A nanobody against a LAGLIDADG homing endonuclease domain

The target is the homing endonuclease LAGLIDADG domain-containing protein, and the sequence used here may be one domain of it.

Target sequence: MNSILNPYYVVGFVDGEGCFSITVNRHHGRLLEVRLLFAIELEESDEEILERIRTTLSCGNIYRLIYKSHPKWQPHCKLKVSNIRDISEKVIPFFTKYPLQAKKKLQFEKFCRVARLIKEKRHLGNDNIKEILRIRSEV

Starting nanobody: EVKLVESGGGLVQPGGSLRLSCAASGSISNLLIMGWYRQTPGKQRDLVADILRSGTTYYGDSVKGRFTISRDNTKNTVYLQMNSLKPEDTAVYYCYGMTPYLNTYWGQGTQVTVSS

The predicted pose of the binder on its target:
Amino acid sequence: MNSILNPYYVVGFVDGEGCFSITVNRHHGRLLEVRLLFAIELEESDEEILERIRTTLSCGNIYRLIYKSHPKWQPHCKLKVSNIRDISEKVIPFFTKYPLQAKKKLQFEKFCRVARLIKEKRHLGNDNIKEILRIRSEV
Amino acid sequence: EVKLVESGGGLVQPGGSLRLSCAASGSISNLLIMGWYRQTPGKQRDLVADILRSGTTYYGDSVKGRFTISRDNTKNTVYLQMNSLKPEDTAVYYCYGMTPYLNTYWGQGTQVTVSS
Repeated sequence: MNSILNPYYVVGFVDGEGCFSITVNRHHGRLLEVRLLFAIELEESDEEILERIRTTLSCGNIYRLIYKSHPKWQPHCKLKVSNIRDISEKVIPFFTKYPLQAKKKLQFEKFCRVARLIKEKRHLGNDNIKEILRIRSEV
Repeated sequence: EVKLVESGGGLVQPGGSLRLSCAASGSISNLLIMGWYRQTPGKQRDLVADILRSGTTYYGDSVKGRFTISRDNTKNTVYLQMNSLKPEDTAVYYCYGMTPYLNTYWGQGTQVTVSS
């Protein structure tokens, strides 16, 4: 199923089920990586709506997840967008045009500020890492 | 295309105030972030303040409490009110704008000099 969804349906779904996350990985106290991730994880039975969201956003990959430590759990599926090109060309423009209305709004704003710093390669310096951590921790 | 034009710089005594303005033209209604950086000779540009289209603000530690950023989306203009100016605020101030597609634009800069 590849039909496009109403954009505001996608916004509502992401406000409920989505995630805009910023990961800072360090090795021996030094910055190794700053990663942005847009994701939605659902039980595998809901995979069809993730395919339609992917088609509507025109980006992302869907992965099947099996929790071996919990064999009675249903498999899950996860739509992920982590490359800066798709984040800048698809994800951020979509949710700027169709704004989030609820609890993911602040996550998205932090996501945008960090995306700017990554795009300008500012996250590689000590001052840049402090700024990224400060953005991530703001209320 | 977006063009950014700064104004309001100048010479002021310590403790004084200045108000910077930056007017944007072209496809400016799509700027997600507008703000200000400053640069002293021999250093990289430092973030002074920015403001999202939503009105949410962010300030560098050295200016927090003294500077206020605001934005008038109907005039496509960002303002920086600088109070309690110190000699260490002396710099070239650059207006900055970023689209939702992360395309960035810079003004030509305006000199602010704080000296007795």

Every structure and every binding outcome described here was computed by a structure prediction model, and none was measured. Residues are numbered sequentially along each chain.

The first mutant carries two swaps, S54Y in CDR2 and P100I in CDR3. In the starting nanobody, S54 hydrogen-bonds to the target's E109, and P100 sits against the target's T96. The double mutant is predicted to destabilize the complex severely, so the starting design remains the baseline. The model finds no reliable placement for the mutant, so there are no new contacts to read. One possible reason is size: tyrosine is far bulkier than serine and may not fit where S54 sat. The pair was tested together, so the share of P100I is unknown.

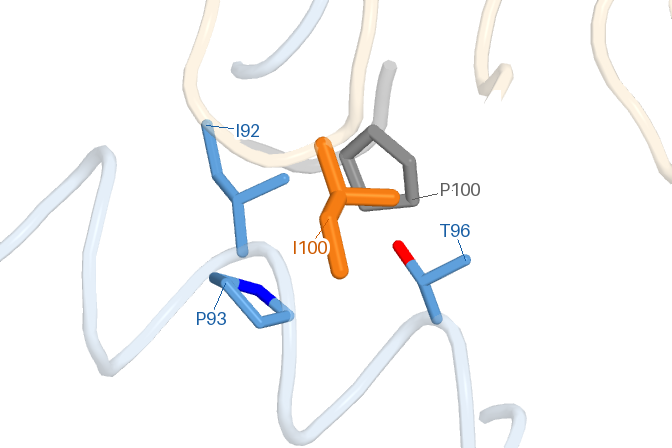
The P100I swap, with the old side chain in gray, the new one in orange and the target's I92, P93 and T96 in blue. Throughout, dashed lines are the polar contacts of just the one model drawn; the text goes by what most predictions agree on, which may be fewer bonds.

The next mutant is Y58F, also in CDR2. Y58 lies over the target's R113, R134, I135 and E138, and its side chain hydrogen-bonds to R134. This swap takes away only the hydroxyl group. The result is a better predicted binder, and Y58F is carried forward into the baseline. F58 keeps contact with all four target residues and loses only the hydrogen bond. It seems that the ring matters more here than the hydroxyl, perhaps because a buried polar group must give up water to sit there.

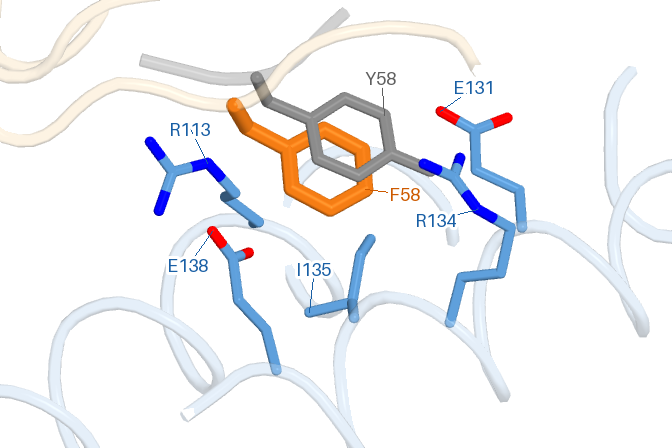
The Y58F swap beside the target's R113, E131, R134, I135 and E138.

L102F enlarges a side chain in CDR3. L102 nestles among the target's S88, A115 and the carbon chain of K119. With phenylalanine there, the complex is expected to lose a great deal of affinity, and the baseline stays as it was. The model no longer commits to one way of docking, so the new contacts can't be described. The likely reason is bulk, since the aromatic ring is larger than leucine's side chain and the space beside small residues such as S88 and A115 may be tight.

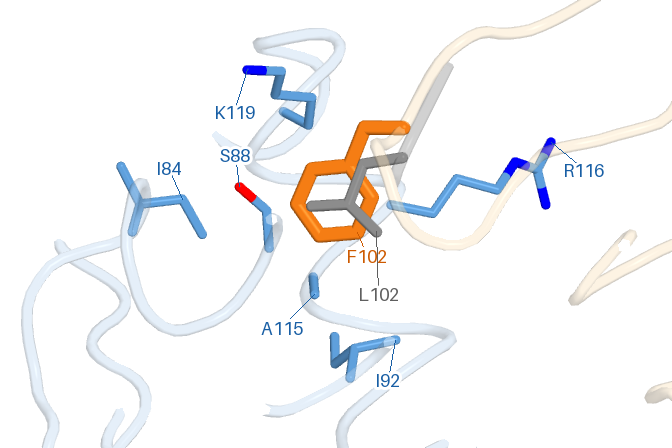
The L102F swap near the target's I84, S88, I92, A115, R116 and K119.

Two CDR2 swaps come together in the next mutant, D50Y and F58K. D50 forms a salt bridge with the target's R113, and F58 covers R113, R134, I135 and E138. The modelled interaction becomes far weaker, and neither swap is kept. Once again no dependable pose emerges. Charge offers a plausible explanation: D50Y removes the negative partner of R113, while F58K puts a positive side chain in a neighborhood that already holds two arginines. The two effects can't be separated here.

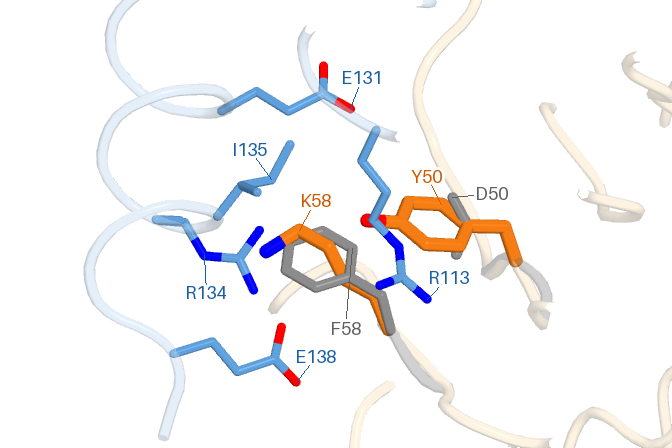
The F58K and D50Y swaps, laid onto the earlier design's pose, with the target's R113, E131, R134, I135 and E138.

L31Y changes a CDR1 residue that has no lasting contact with the target in the baseline. The mutant is nevertheless predicted to bind much more weakly, and L31 stays. The model gives no trustworthy pose for it, and the contacts don't explain the loss.

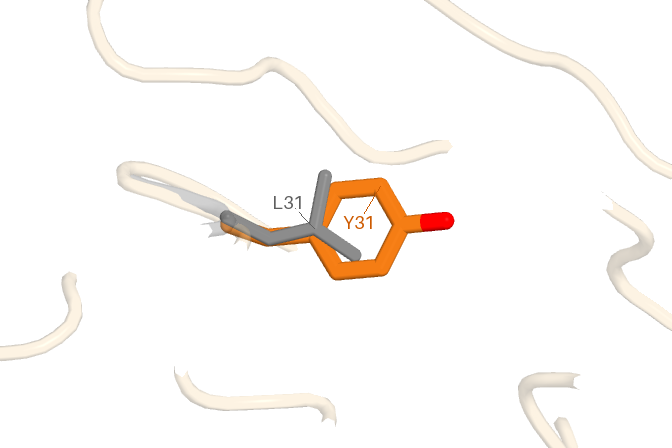
The L31Y swap, with no target residue close enough to be drawn.

The following mutant pairs L52F with S54G, both in CDR2. L52 rests on the target's E109 and R113, while S54 makes its hydrogen bond to E109. Together the swaps are predicted to stabilize the complex by a large margin, and both enter the baseline. F52 holds on to E109 and R113 and reaches C112 as well. G54 touches nothing steadily, and the backbone hydrogen bond from the binder's T56 to R113 is lost. The broader aromatic surface at 52 may outweigh those lost hydrogen bonds, but the swaps arrived together, so the gain can't be assigned to either one.

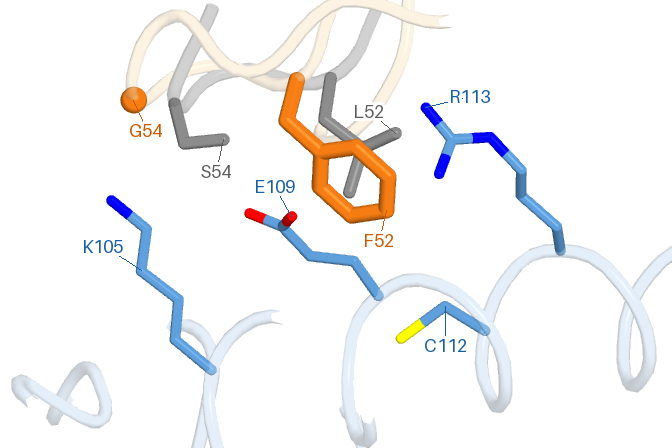
The L52F and S54G swaps facing the target's K105, E109, C112 and R113.

I33L, in CDR1, exchanges one aliphatic side chain for another of the same size. I33 only grazes the target's R113. Predicted binding hardly moves, and the baseline keeps I33. L33 makes the same marginal contact, which fits so conservative a change.

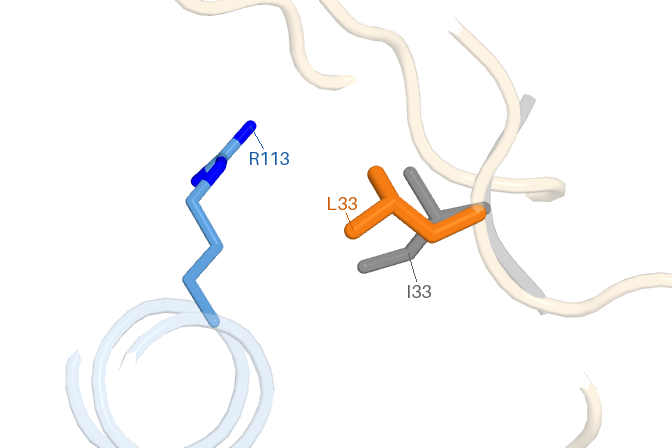
The I33L swap near the target's R113.

Phenylalanine returns to position 102 in the next mutant, L102F with N103Y, now on the improved baseline. Here L102 contacts the target's S88, I92, A115 and K119, and N103 comes only marginally close to K119. The double mutant is a much poorer predicted binder, and the baseline is unchanged. This time the pose can be read: F102 keeps all of its neighbors and adds R116, but Y103 has no steady contact, and the backbone hydrogen bond from the binder's Y101 to K119 disappears. More contact at 102 evidently doesn't guarantee a better interface. A ring too large for the site could be disturbing the rest of the loop, though N103Y may share the blame.

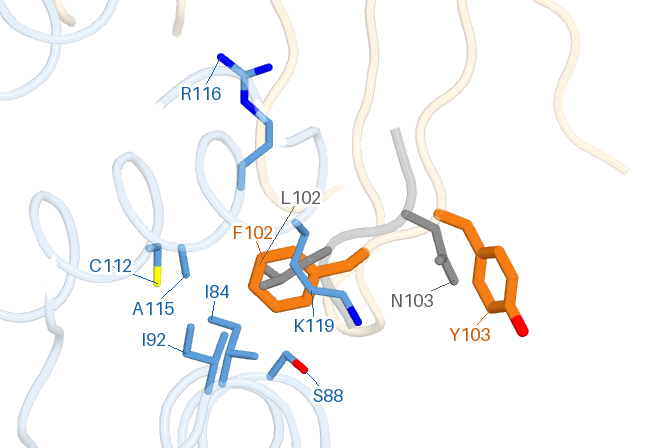
The L102F and N103Y swaps around the target's I84, S88, I92, C112, A115, R116 and K119.

L102V makes the same side chain smaller instead. The starting point is again L102 against S88, I92, A115 and K119 of the target. The swap is expected to enhance affinity, and V102 joins the baseline. Valine keeps those neighbors, adds R116, and its backbone now hydrogen-bonds to K119. Nearby, N103 gains a hydrogen bond to K119, and W106 takes over from T104 in hydrogen-bonding to E120. The likely reason is that a compact, greasy side chain fits this spot and lets the loop settle closer to K119.

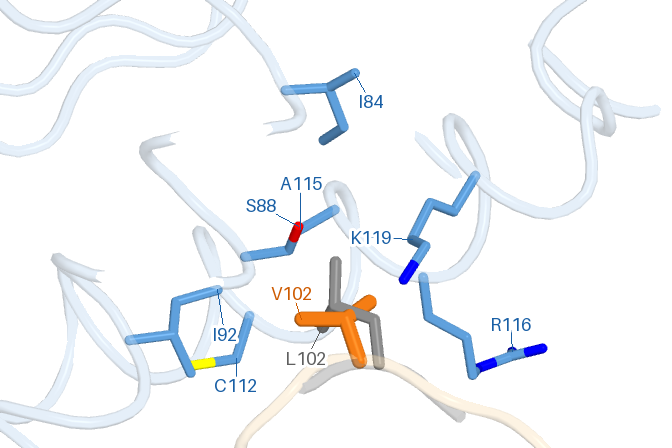
The L102V swap with the target's I84, S88, I92, C112, A115, R116 and K119.

R53I and T57I, both in CDR2, are made together. R53 just reaches the target's T96, and T57 just reaches R113. The pair leaves predicted affinity about where it was, and the baseline doesn't change. I53 has no steady contact and I57 is as marginal as T57 was. Further off, D61 no longer packs on the target's R134, and K64 no longer sits close to that same positive charge. Side chains at the rim with so little contact have little to lose.

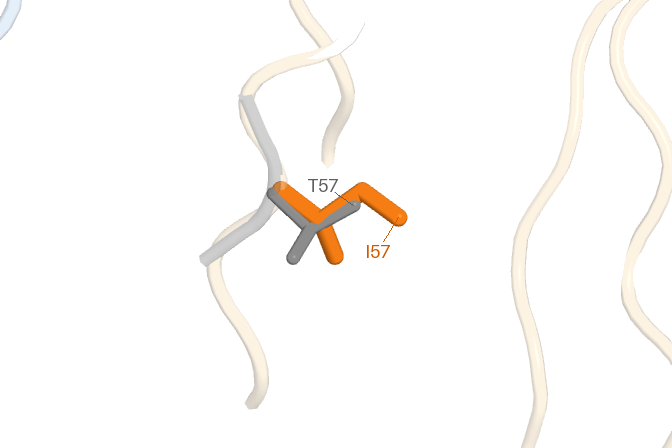
The T57I swap, with no target residue close enough to be drawn.

Y101V trims a large CDR3 side chain. Y101 lies against the target's E89 and P93, and its backbone hydrogen-bonds to K119. Despite the size of the change, the mutant is predicted to bind about as tightly as the baseline, which keeps Y101. V101 still touches P93 but loses E89 and the backbone hydrogen bond, and D61's packing on R134 goes too. The tyrosine ring therefore seems to contribute little to predicted binding.

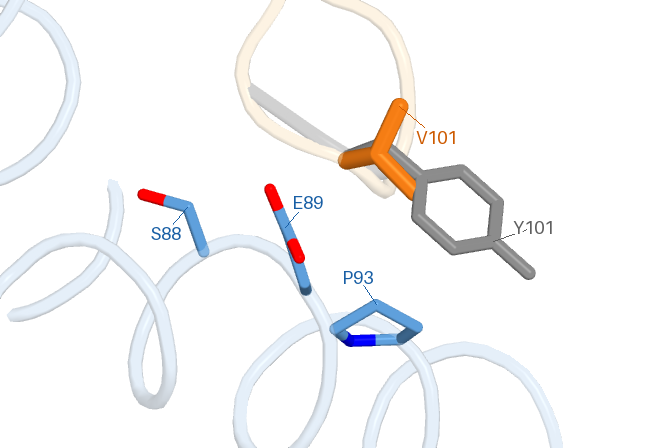
The Y101V swap near the target's S88, E89 and P93.

The next mutant combines L32D in CDR1 with D50T in CDR2. L32 packs on the target's C112, and D50 holds its salt bridge with R113. The complex is predicted to be strongly destabilized, and the baseline stands. The nanobody also docks differently: D32 now hydrogen-bonds to the target's Y9, and T50 touches nothing steadily. Losing the only negative charge paired with R113 is a reasonable suspect, as is placing a charged group where a greasy one sat, but the pair doesn't tell them apart.

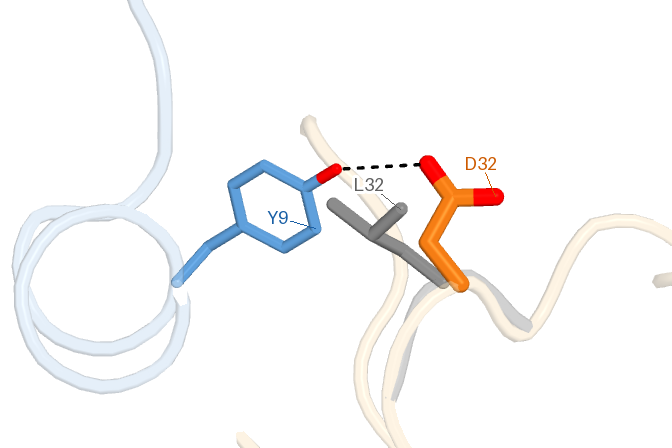
The L32D swap, with the old binder laid onto the new pose and the target's Y9 shown.

I33S and T56V are tested as a pair. I33 brushes the target's C112 and R113, while T56 packs on E109 and hydrogen-bonds to it. The modelled interaction gets much weaker, and both original residues stay. S33 has no steady contact, and V56 still packs on E109 but can't hydrogen-bond through its side chain. Elsewhere M98 gains contact with C112, without rescuing the mutant. Valine has nearly threonine's shape, so the missing hydrogen bond to a charged residue is a likely part of the loss, with I33S possibly adding to it.

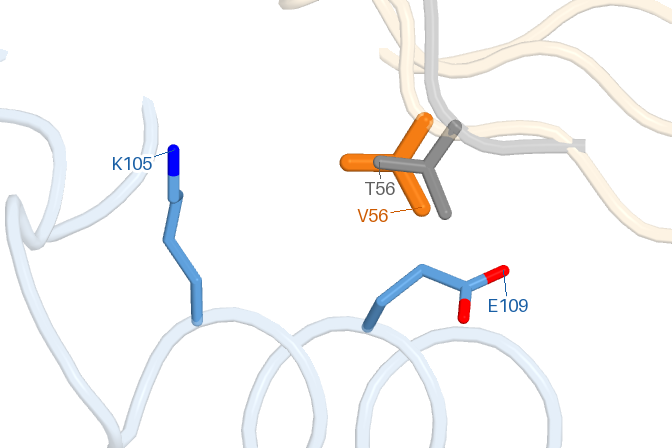
The T56V swap beside the target's K105 and E109.

Y101R puts a long, positive side chain where the tyrosine packs on the target's E89 and P93. Predicted binding is again essentially level with the baseline, which keeps Y101. R101 stays against E89 and retains the backbone hydrogen bond to K119, but leaves P93. An arginine beside a glutamate is at least compatible in charge, and like Y101V this mutant suggests a tolerant position.

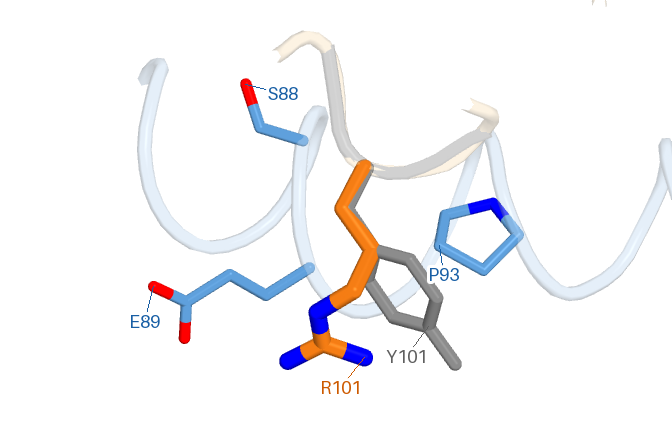
The Y101R swap near the target's S88, E89 and P93.

F52M replaces the CDR2 phenylalanine that covers the target's E109, C112 and R113. The modelled interaction is neither clearly stronger nor clearly weaker, and F52 remains. M52 keeps E109 and R113 but gives up C112, which I33 now contacts instead. Methionine is also long and greasy, so it can plausibly cover much of the same surface.

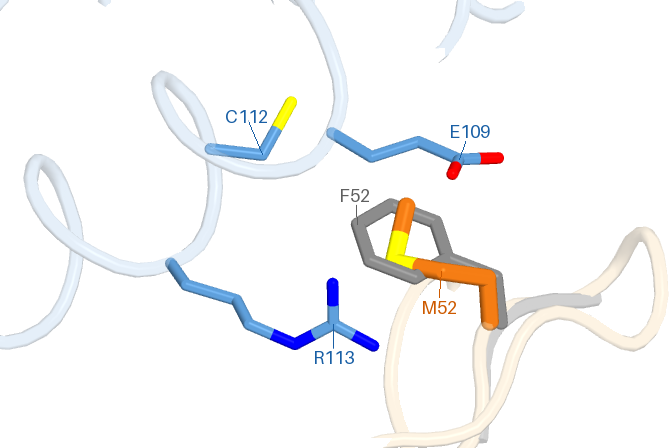
The F52M swap over the target's E109, C112 and R113.

F52N comes with M98F in CDR3. F52 has the contacts just described, and M98 packs on the target's R116. This mutant is predicted to bind far more weakly, and the baseline holds. N52 hydrogen-bonds to E109 but no longer packs on C112 or R113, and T56 loses its own hydrogen bond to E109. F98 keeps R116 and adds C112. The small polar side chain at 52 probably covers too little surface, although M98F can't be cleared.

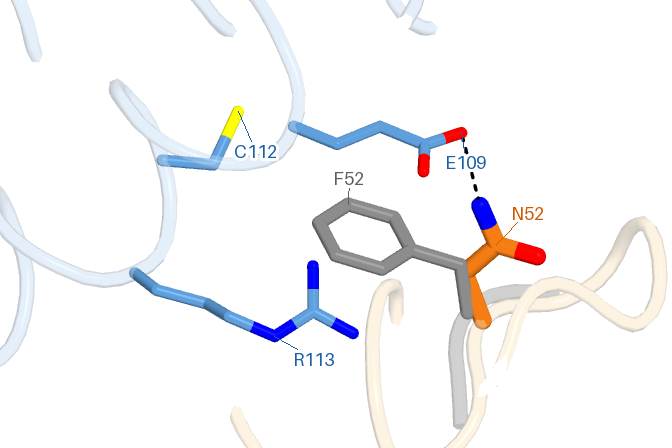
The F52N swap over the target's E109, C112 and R113.

F52I is paired with T104K in CDR3. F52 again covers E109, C112 and R113, and T104 packs on the target's R116 and E120. The pair is expected to reduce affinity sharply, so neither swap is adopted. With no reliable pose to examine, the contacts don't explain why. Isoleucine is shorter than phenylalanine or methionine, and T104K adds a positive charge near R116, but the two can't be untangled.

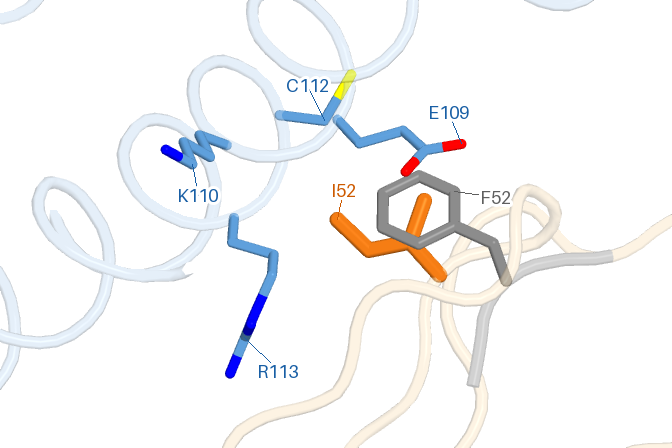
The F52I swap near the target's E109, K110, C112 and R113.

V102Q puts a polar side chain into CDR3. V102 packs on the target's S88, I92, A115, R116 and K119, and its backbone hydrogen-bonds to K119. The swap is predicted to destabilize the complex badly, and V102 stays. Q102 gains a hydrogen bond to S88 and still packs on S88, A115 and R116, but it loses I92, K119 and the backbone hydrogen bond. A longer, polar side chain seems poorly matched to a site lined partly by I92 and A115.

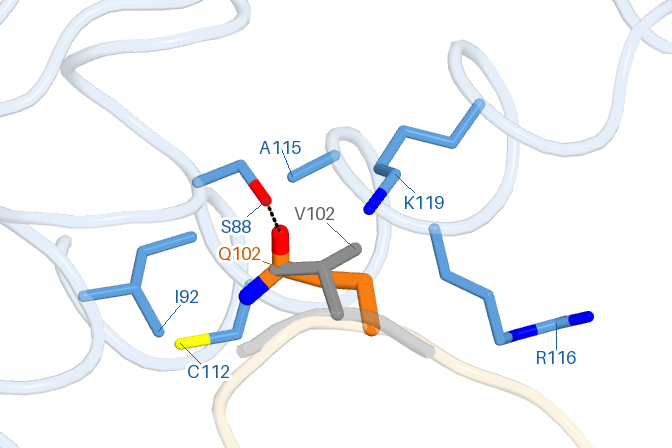
The V102Q swap among the target's S88, I92, C112, A115, R116 and K119.

The best design overall is therefore the baseline that has stood since L102V. It differs from the starting nanobody by L52F, S54G, Y58F and L102V, and is predicted to bind much more tightly than that starting point.

Final nanobody: EVKLVESGGGLVQPGGSLRLSCAASGSISNLLIMGWYRQTPGKQRDLVADIFRGGTTFYGDSVKGRFTISRDNTKNTVYLQMNSLKPEDTAVYYCYGMTPYVNTYWGQGTQVTVSS

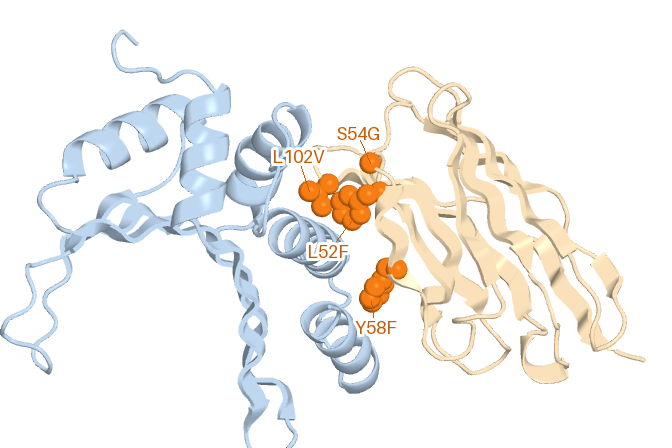
The whole final complex, with the target in pale blue, the binder in pale orange and the side chains that differ from the start as orange spheres.

For this target, the predictions favor a nanobody that covers the helix surface around E109, C112, R113 and R116 with greasy side chains, and meets its charges with a few well-placed polar ones. Position 102 gives the clearest lesson: it favors a compact aliphatic residue, with valine ahead of leucine, while phenylalanine and glutamine both fare badly. Position 58 favors a plain aromatic ring over R113 and R134, and the tyrosine hydroxyl isn't needed. Position 52 appears to want a long, greasy side chain, either phenylalanine or methionine; asparagine and isoleucine did poorly, but only alongside other swaps.

Among the polar positions, D50 is best kept as the partner of R113, since both mutants that lost it fell far behind, though each carried a second swap. T56 probably earns its place through E109, with similar doubt. At 54, glycine is acceptable beside F52, whereas the mutant with a bulky tyrosine there failed together with P100I. Position 101 is forgiving, as is 33 when the swap is to leucine, so neither is an obvious place to look for large gains. L31 deserves caution, because changing it to tyrosine is costly in the predictions even though it makes no steady contact. Above all, the predictions advise against oversized or polar side chains at 102, and against giving up the negative charge that faces R113.